The target is a WXG100 family type VII secretion target from Paenibacillus.

Target sequence: MPIRVDVGILESIARQVRSGSRQISDEGRRVNSSVQEMTWKGNAYQRFIADYQTTYTKLNRTVDQMESFADLLERVAEAFRQADLEEDRRRAEQEQREREARARARANVQK

Starting nanobody, numbered sequentially along the chain: DVQLVESGGGLVQPGGSLRLSCAASESILGDSAMAWYRQGPGEQRELVAVILSGGIRAYADSVKGRFTISRDNAKNMVYLLMSNLRPEDTAVYYCNRFESEPWGQGTQVTVSS

The two are predicted to dock like this:
């Protein structure tokens, strides 16, 4: 089932995605600072750090993907806004030409 | 470098329907937002429809409710189903990845009595 969305909805989704990505990034940095400040060392710590670093890398990739998606939505929304403004301009010009043509036709039909 | 070939245009009466097709040379379509554009006589090329990789679809106001964009990633195809056509839909229609160049030859749609 096709879902049709308007420009305003695209822009709202972009804002929500960007806000979410920033929150995730901020939480990730906070956790990372806590991990870097740990004073415990040893073999168990080293295994934990390896797994943690893999997870943190994946988190940052996800944040980047969310930002790229938000950017794309904004560009699509702006492209349609411009197309719709141009269509409005063309319609207005066509209506004006039609009014002028009717006025000329009435002027030619006189008694 | 992906090659895109448009087809399916033709002459149709007002109120008629056409389905445009866009064939891609490679399987890159699954990761890309795909779009249809059109250029009428003496006009700038304008965006008509977009389909995102996730399936979200958006349309210019002038075609909402009449046109449907779709994609078949397994066949590397994008489609534009045009219904209730009007003379002002007369244009050369182009398919491309959103915001991408270069352009193909397009396919002519002419709506006339």
């Amino acid at each position: 089932m096709p879902i049709r969305v308007d420009v305003g909805i695209l822009e709202s989704i972009a804002r929500q995605v960007r806000s979410g990505s920033r929150q995730i990034s901020d939480e990730g940095r906070r956790v990372n600072s806590s991990v870097q400040e740990m004073t415990w060392k040893g073999n168990a710590y080293q295994r934990f750090i390896a797994d943690y670093q893999t997870t943190y890398t994946k988190l940052n990739r996800t944040v980047d993907q969310m930002e790229s998606f938000a950017d794309l939505l904004e560009r699509v929304a702006e492209a349609f806004r411009q197309a719709d403004l141009e269509e409005d301009r063309r319609r207005a010009e066509q209506e004006q030409r039609e009014r002028e043509a009717r006025a000329r036709a009435r002027a030619n039909v006189q008694k | 470098d992906v090659q895109l070939v448009e087809s399916g245009g033709g002459l149709v009466q007002p109120g008629g329907s056409l389905r445009l097709s866009c064939a891609a040379s490679e399987s890159i379509l699954g990761d890309s937002a795909m779009a249809w554009y059109r250029q009428g006589p003496g006009e700038q090329r304008e965006l008509v429809a977009v389909i995102l990789s996730g399936g979200i679809r958006a349309y210019a106001d002038s075609v909402k409710g009449r046109f449907t964009i779709s994609r078949d990633n397994a066949k590397n195809m994008v489609y534009l189903l045009m219904s209730n056509l009007r003379p002002e839909d007369t244009a050369v229609y182009y398919c491309n990845r959103f915001e991408s160049e270069p352009w193909g030859q397009g396919t002519q749609v002419t709506v006339s009595s």

All structures and binding outcomes here are computational predictions, and none has been measured.

The first candidate, I56F in the nanobody's CDR2, scored about level with the starting design. Ile56 had only grazed the target's Val5, Leu10 and Phe69, whereas the larger phenylalanine settled against Ile9, Leu10 and Ile13. Contacts shifted elsewhere too, with nanobody residues 46, 52 and 58 gaining packing and 33, 57 and 59 losing it. The gains and losses may have cancelled, and the starting design remained the current lead.

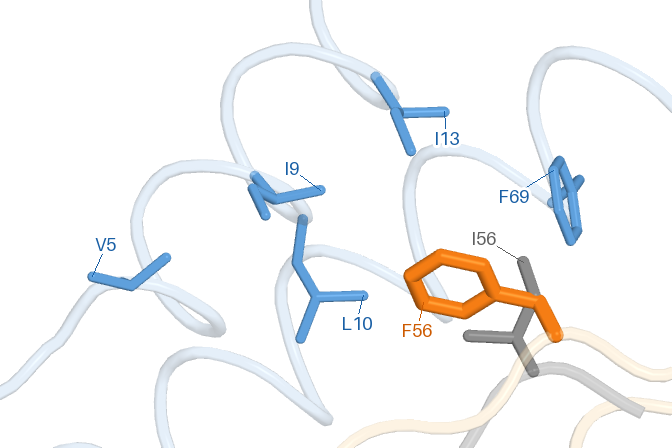
I56F near target Val5, Ile9, Leu10, Ile13 and Phe69, with the old side chain in gray, the new one in orange and target residues in blue. The close-ups each come from a single predicted structure, whose polar contacts are dashed; the description keeps to bonds found in a majority of the models.

A58F/E99Q was strongly disfavored by the calculation, which found no reliable binding pose. In the lead, Ala58 of CDR2 rested on the target's Phe80, and Glu99 of CDR3 formed a salt bridge with its Arg75. A bulky ring could have crowded the first site, and neutral glutamine could not preserve the charge pairing at the second. Either might have been responsible.

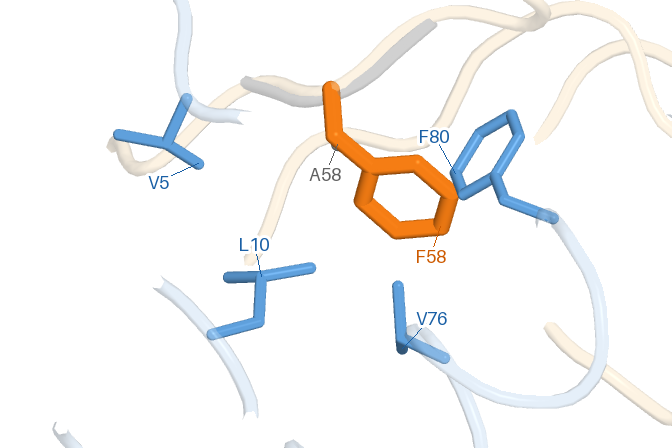
A58F laid onto the earlier design's pose, with target Val5, Leu10, Val76 and Phe80.

With R57T in CDR2, predicted affinity increased. Arg57 had leaned on the target's Pro2, but Thr57 made backbone-to-backbone hydrogen bonds with Ile3 and Val5 in the same N-terminal loop. The nanobody's Gly55 added another to target Ile3, and its Lys64 gained a salt bridge with target Asp6. Threonine branches at the beta carbon and favors an extended backbone, which probably helped the two chains pair like strands in a sheet. This became the current lead.

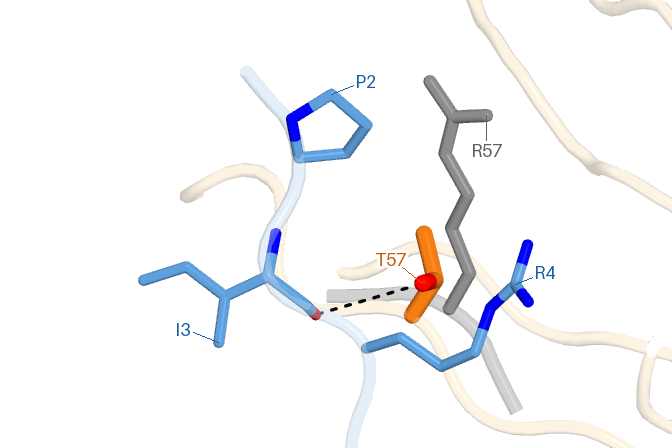
R57T beside target Pro2, Ile3 and Arg4.

A58M scored far below the new lead and could not be placed confidently on the target. Methionine suits hydrophobic neighbors such as the target's Phe80, but it is much longer than the alanine that had packed there. The likely problem was a shortage of room, which would also fit the earlier result with phenylalanine.

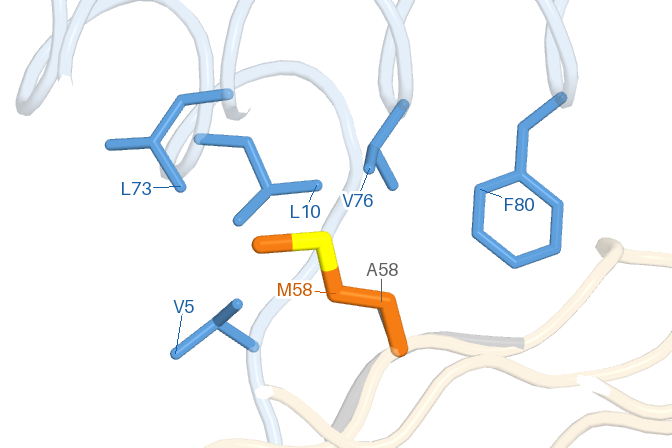
A58M laid onto the earlier design's pose, among target Val5, Leu10, Leu73, Val76 and Phe80.

V50Q/F98I also underperformed badly in silico, leaving no trustworthy pose. Val50 in CDR2 had touched the target's Val76 and Phe80, while Phe98 in CDR3 had covered Leu72, Arg75, Val76 and Ala79. The pair put a polar amide against a hydrophobic helix face and removed a broad aromatic ring. Both were plausible liabilities, and their effects could not be separated.

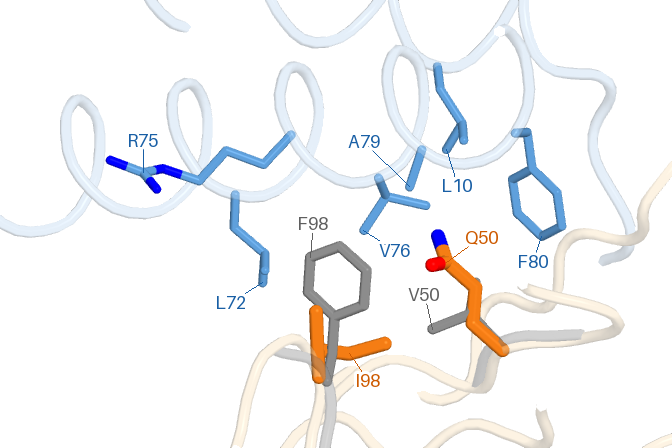
V50Q/F98I laid onto the earlier design's pose, with target Leu10, Leu72, Arg75, Val76, Ala79 and Phe80.

The calculation favored A33D/A58V. Where Ala58 had reached only the target's Phe80, Val58 packed against Leu10, Val76 and Phe80, suggesting that a compact branched side chain filled space that longer ones overran. In CDR1, Asp33 merely brushed target Leu72, on which Ala33 had packed. The nanobody's Thr57 also gained a hydrogen bond to the backbone of target Arg4, while its Val50 lost contact with target Val76. The valine offered the more visible explanation, but neither substitution was tried alone. Both were carried into the current lead.

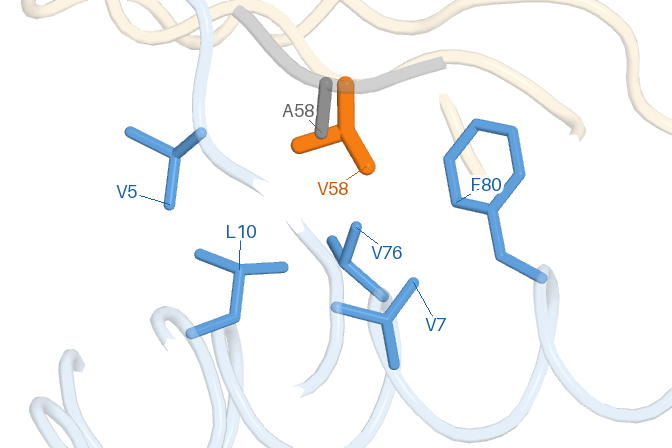
A58V among target Val5, Val7, Leu10, Val76 and Phe80.

Predicted affinity fell sharply with F98W/E99L, and no dependable pose emerged. Tryptophan kept an aromatic ring at CDR3 position 98, but may have been too large for the surface around the target's Leu72 and Val76. Leucine at 99 gave up the charge that had paired with target Arg75. The loss could have come from either change or both.

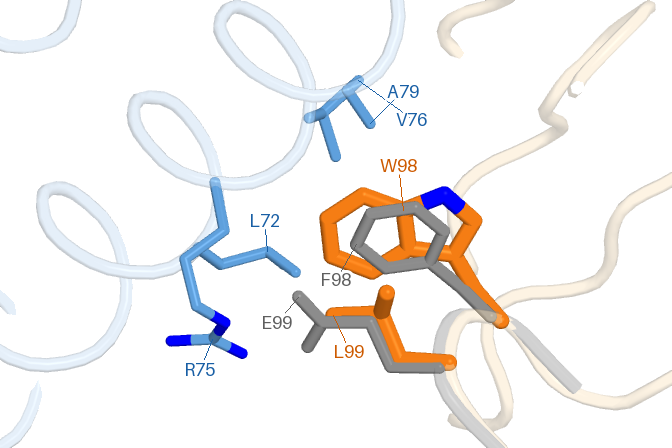
F98W/E99L laid onto the earlier design's pose, facing target Leu72, Arg75, Val76 and Ala79.

Y59L in CDR2 made little difference to the prediction and was not kept. Leucine lay against the target's Arg4 as tyrosine had, so an aromatic ring appeared unnecessary there. The nanobody lost the hydrogen bond from Thr57 to that arginine's backbone and the contact between Val58 and target Val76, at no clear cost.

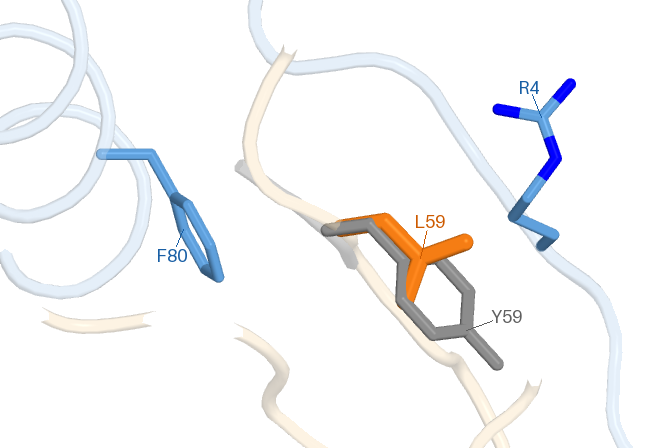
Y59L near target Arg4 and Phe80.

D33R was expected to hurt severely, and the model could not settle on a complex. Asp33 had only skimmed the target's Leu72, so lost contacts explained little. A long, positive side chain may have been crowded there or repelled by the target's nearby Arg75, problems that alanine and aspartate would both avoid.

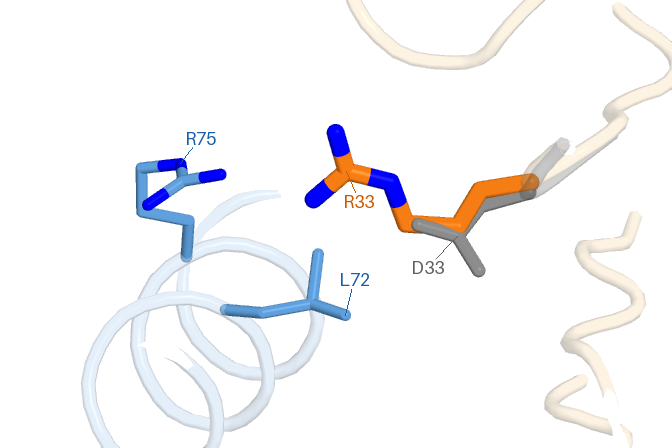
D33R laid onto the earlier design's pose, near target Leu72 and Arg75.

L52I, in CDR2, scored roughly the same as the current lead. Leu52 had sat loosely beside the target's Leu72, Leu73 and Val76, and isoleucine made firmer contact with Val76. The nanobody's Asp33 now packed on target Leu72, but Thr57 lost its bond to target Arg4 and Ser62 its contact with target Glu87. This looked like an even trade, and leucine stayed.

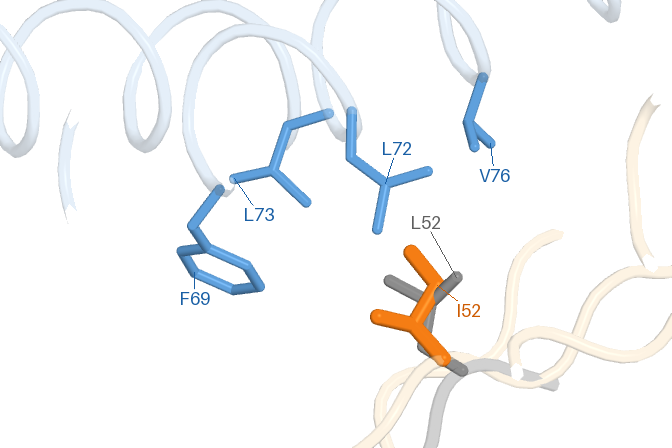
L52I facing target Phe69, Leu72, Leu73 and Val76.

Predicted affinity was likewise essentially unchanged by I56L. Ile56 now packed on the target's Val5, and leucine reached both Val5 and Ile3, while the nanobody's Val58 slipped off target Val76. Together with the phenylalanine result, this suggested that position 56 accepted several hydrophobic shapes. Isoleucine was retained.

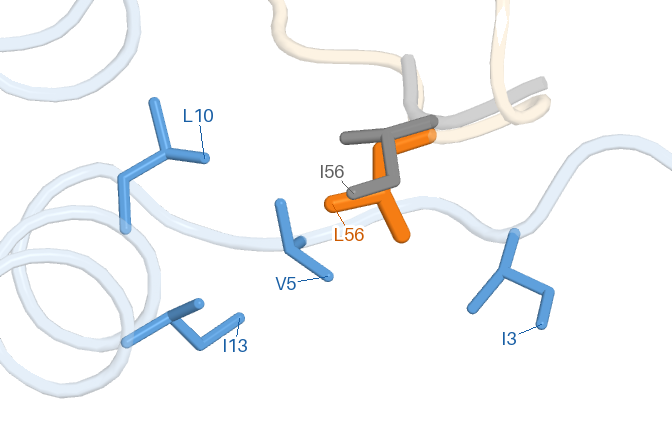
I56L near target Ile3, Val5, Leu10 and Ile13.

G55R/F98L was heavily disfavored and yielded no convincing pose. Gly55 had bonded to the backbone of the target's Ile3, and arginine may have been unable to adopt the same turn geometry. Leucine at 98 offered less flat surface than phenylalanine for the target helix from Leu72 to Ala79. Neither substitution could be singled out.

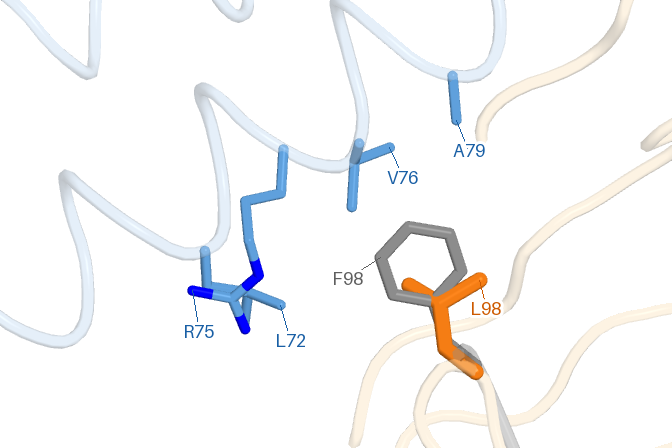
F98L laid onto the earlier design's pose, against target Leu72, Arg75, Val76 and Ala79.

L52P/I56P scored far below the lead, again without a reliable complex. The nanobody's Leu52 had made only light contact with the target helix, and Ile56 had rested on target Val5. Proline restricts the backbone and lacks an amide hydrogen, so two of them could have distorted the stretch of CDR2 that paired with the target's N-terminal loop.

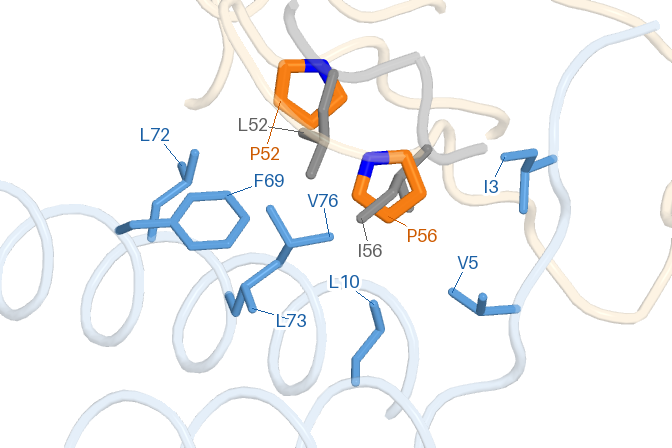
L52P/I56P with target Ile3, Val5, Leu10, Phe69, Leu72, Leu73 and Val76.

G54V outperformed the lead in silico. Gly54, in CDR2, had made no consistent contact, whereas valine packed against the target's Phe69. The nanobody's Ile51 also gained a contact with target Pro2. Covering an unused hydrophobic spot was the likely benefit, and this candidate became the current lead.

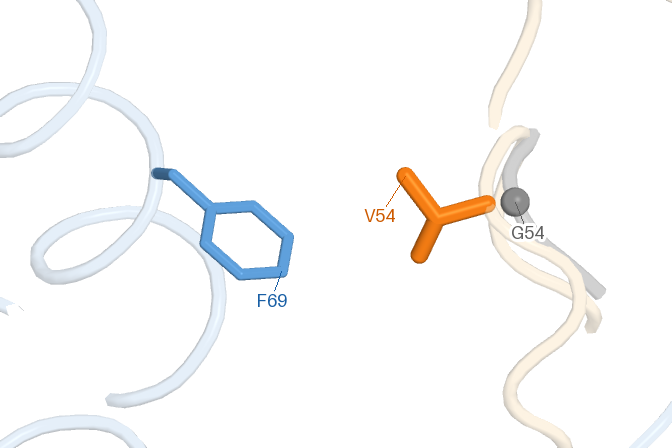
G54V next to target Phe69.

L52M was expected neither to help nor to hurt appreciably. Methionine turned leucine's glancing contacts into packing against the target's Leu72 and Leu73. As with isoleucine, closer contact at this position brought no clear predicted gain, and the lead was unchanged.

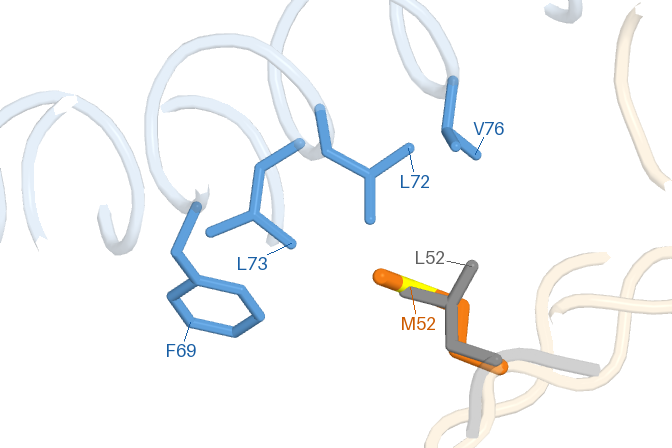
L52M facing target Phe69, Leu72, Leu73 and Val76.

F98Q caused a large drop in predicted affinity, with no credible pose. The nanobody's phenylalanine had spanned the target's Leu72, Val76, Ala79 and Arg75, a largely nonpolar surface that glutamine would cover poorly. Because it came alone, this substitution gave direct evidence that position 98 mattered in the model.

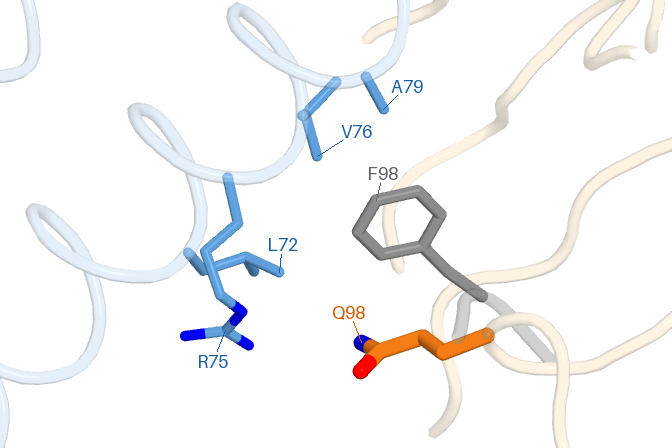
F98Q laid onto the earlier design's pose, against target Leu72, Arg75, Val76 and Ala79.

The best design overall carried A33D/G54V/R57T/A58V. It scored far above the starting nanobody, and its interface was predicted with confidence.

Final sequence: DVQLVESGGGLVQPGGSLRLSCAASESILGDSDMAWYRQGPGEQRELVAVILSVGITVYADSVKGRFTISRDNAKNMVYLLMSNLRPEDTAVYYCNRFESEPWGQGTQVTVSS

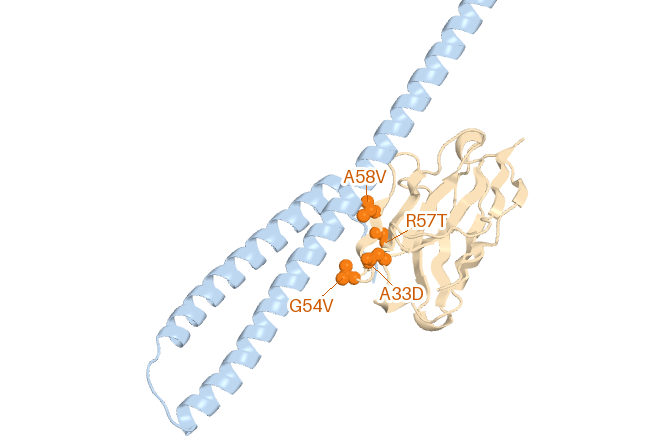
The final complex, with the target in pale blue, the nanobody in pale orange and the side chains that differ from the start as orange spheres.

For this target, the predictions favored hydrophobic cover of the helix running through Phe69 and Phe80, combined with backbone pairing to the N-terminal loop. On the nanobody, that meant phenylalanine at 98, valine at 54 and a compact side chain such as valine at 58, supported by Leu47, Val50 and Ala60 around target Phe80. Threonine at 57, alongside Gly55, supplied the backbone bonds to target Ile3 and Val5. Salt bridges completed the modelled interface, linking the nanobody's Glu99 to target Arg75, Glu43 and Glu46 to target Arg90, and Lys64 to target Asp6, though none was tested in isolation.

Nanobody positions 52, 56 and 59 tolerated hydrophobic swaps without predicted gain. The calculations argued most directly against a long side chain at 58, arginine at 33 and a polar replacement such as glutamine for Phe98. With less certainty, since the changes came in pairs, they also disfavored other hydrophobic residues at 98, loss of the charge at 99, glutamine at 50, arginine at 55 and prolines at 52 and 56.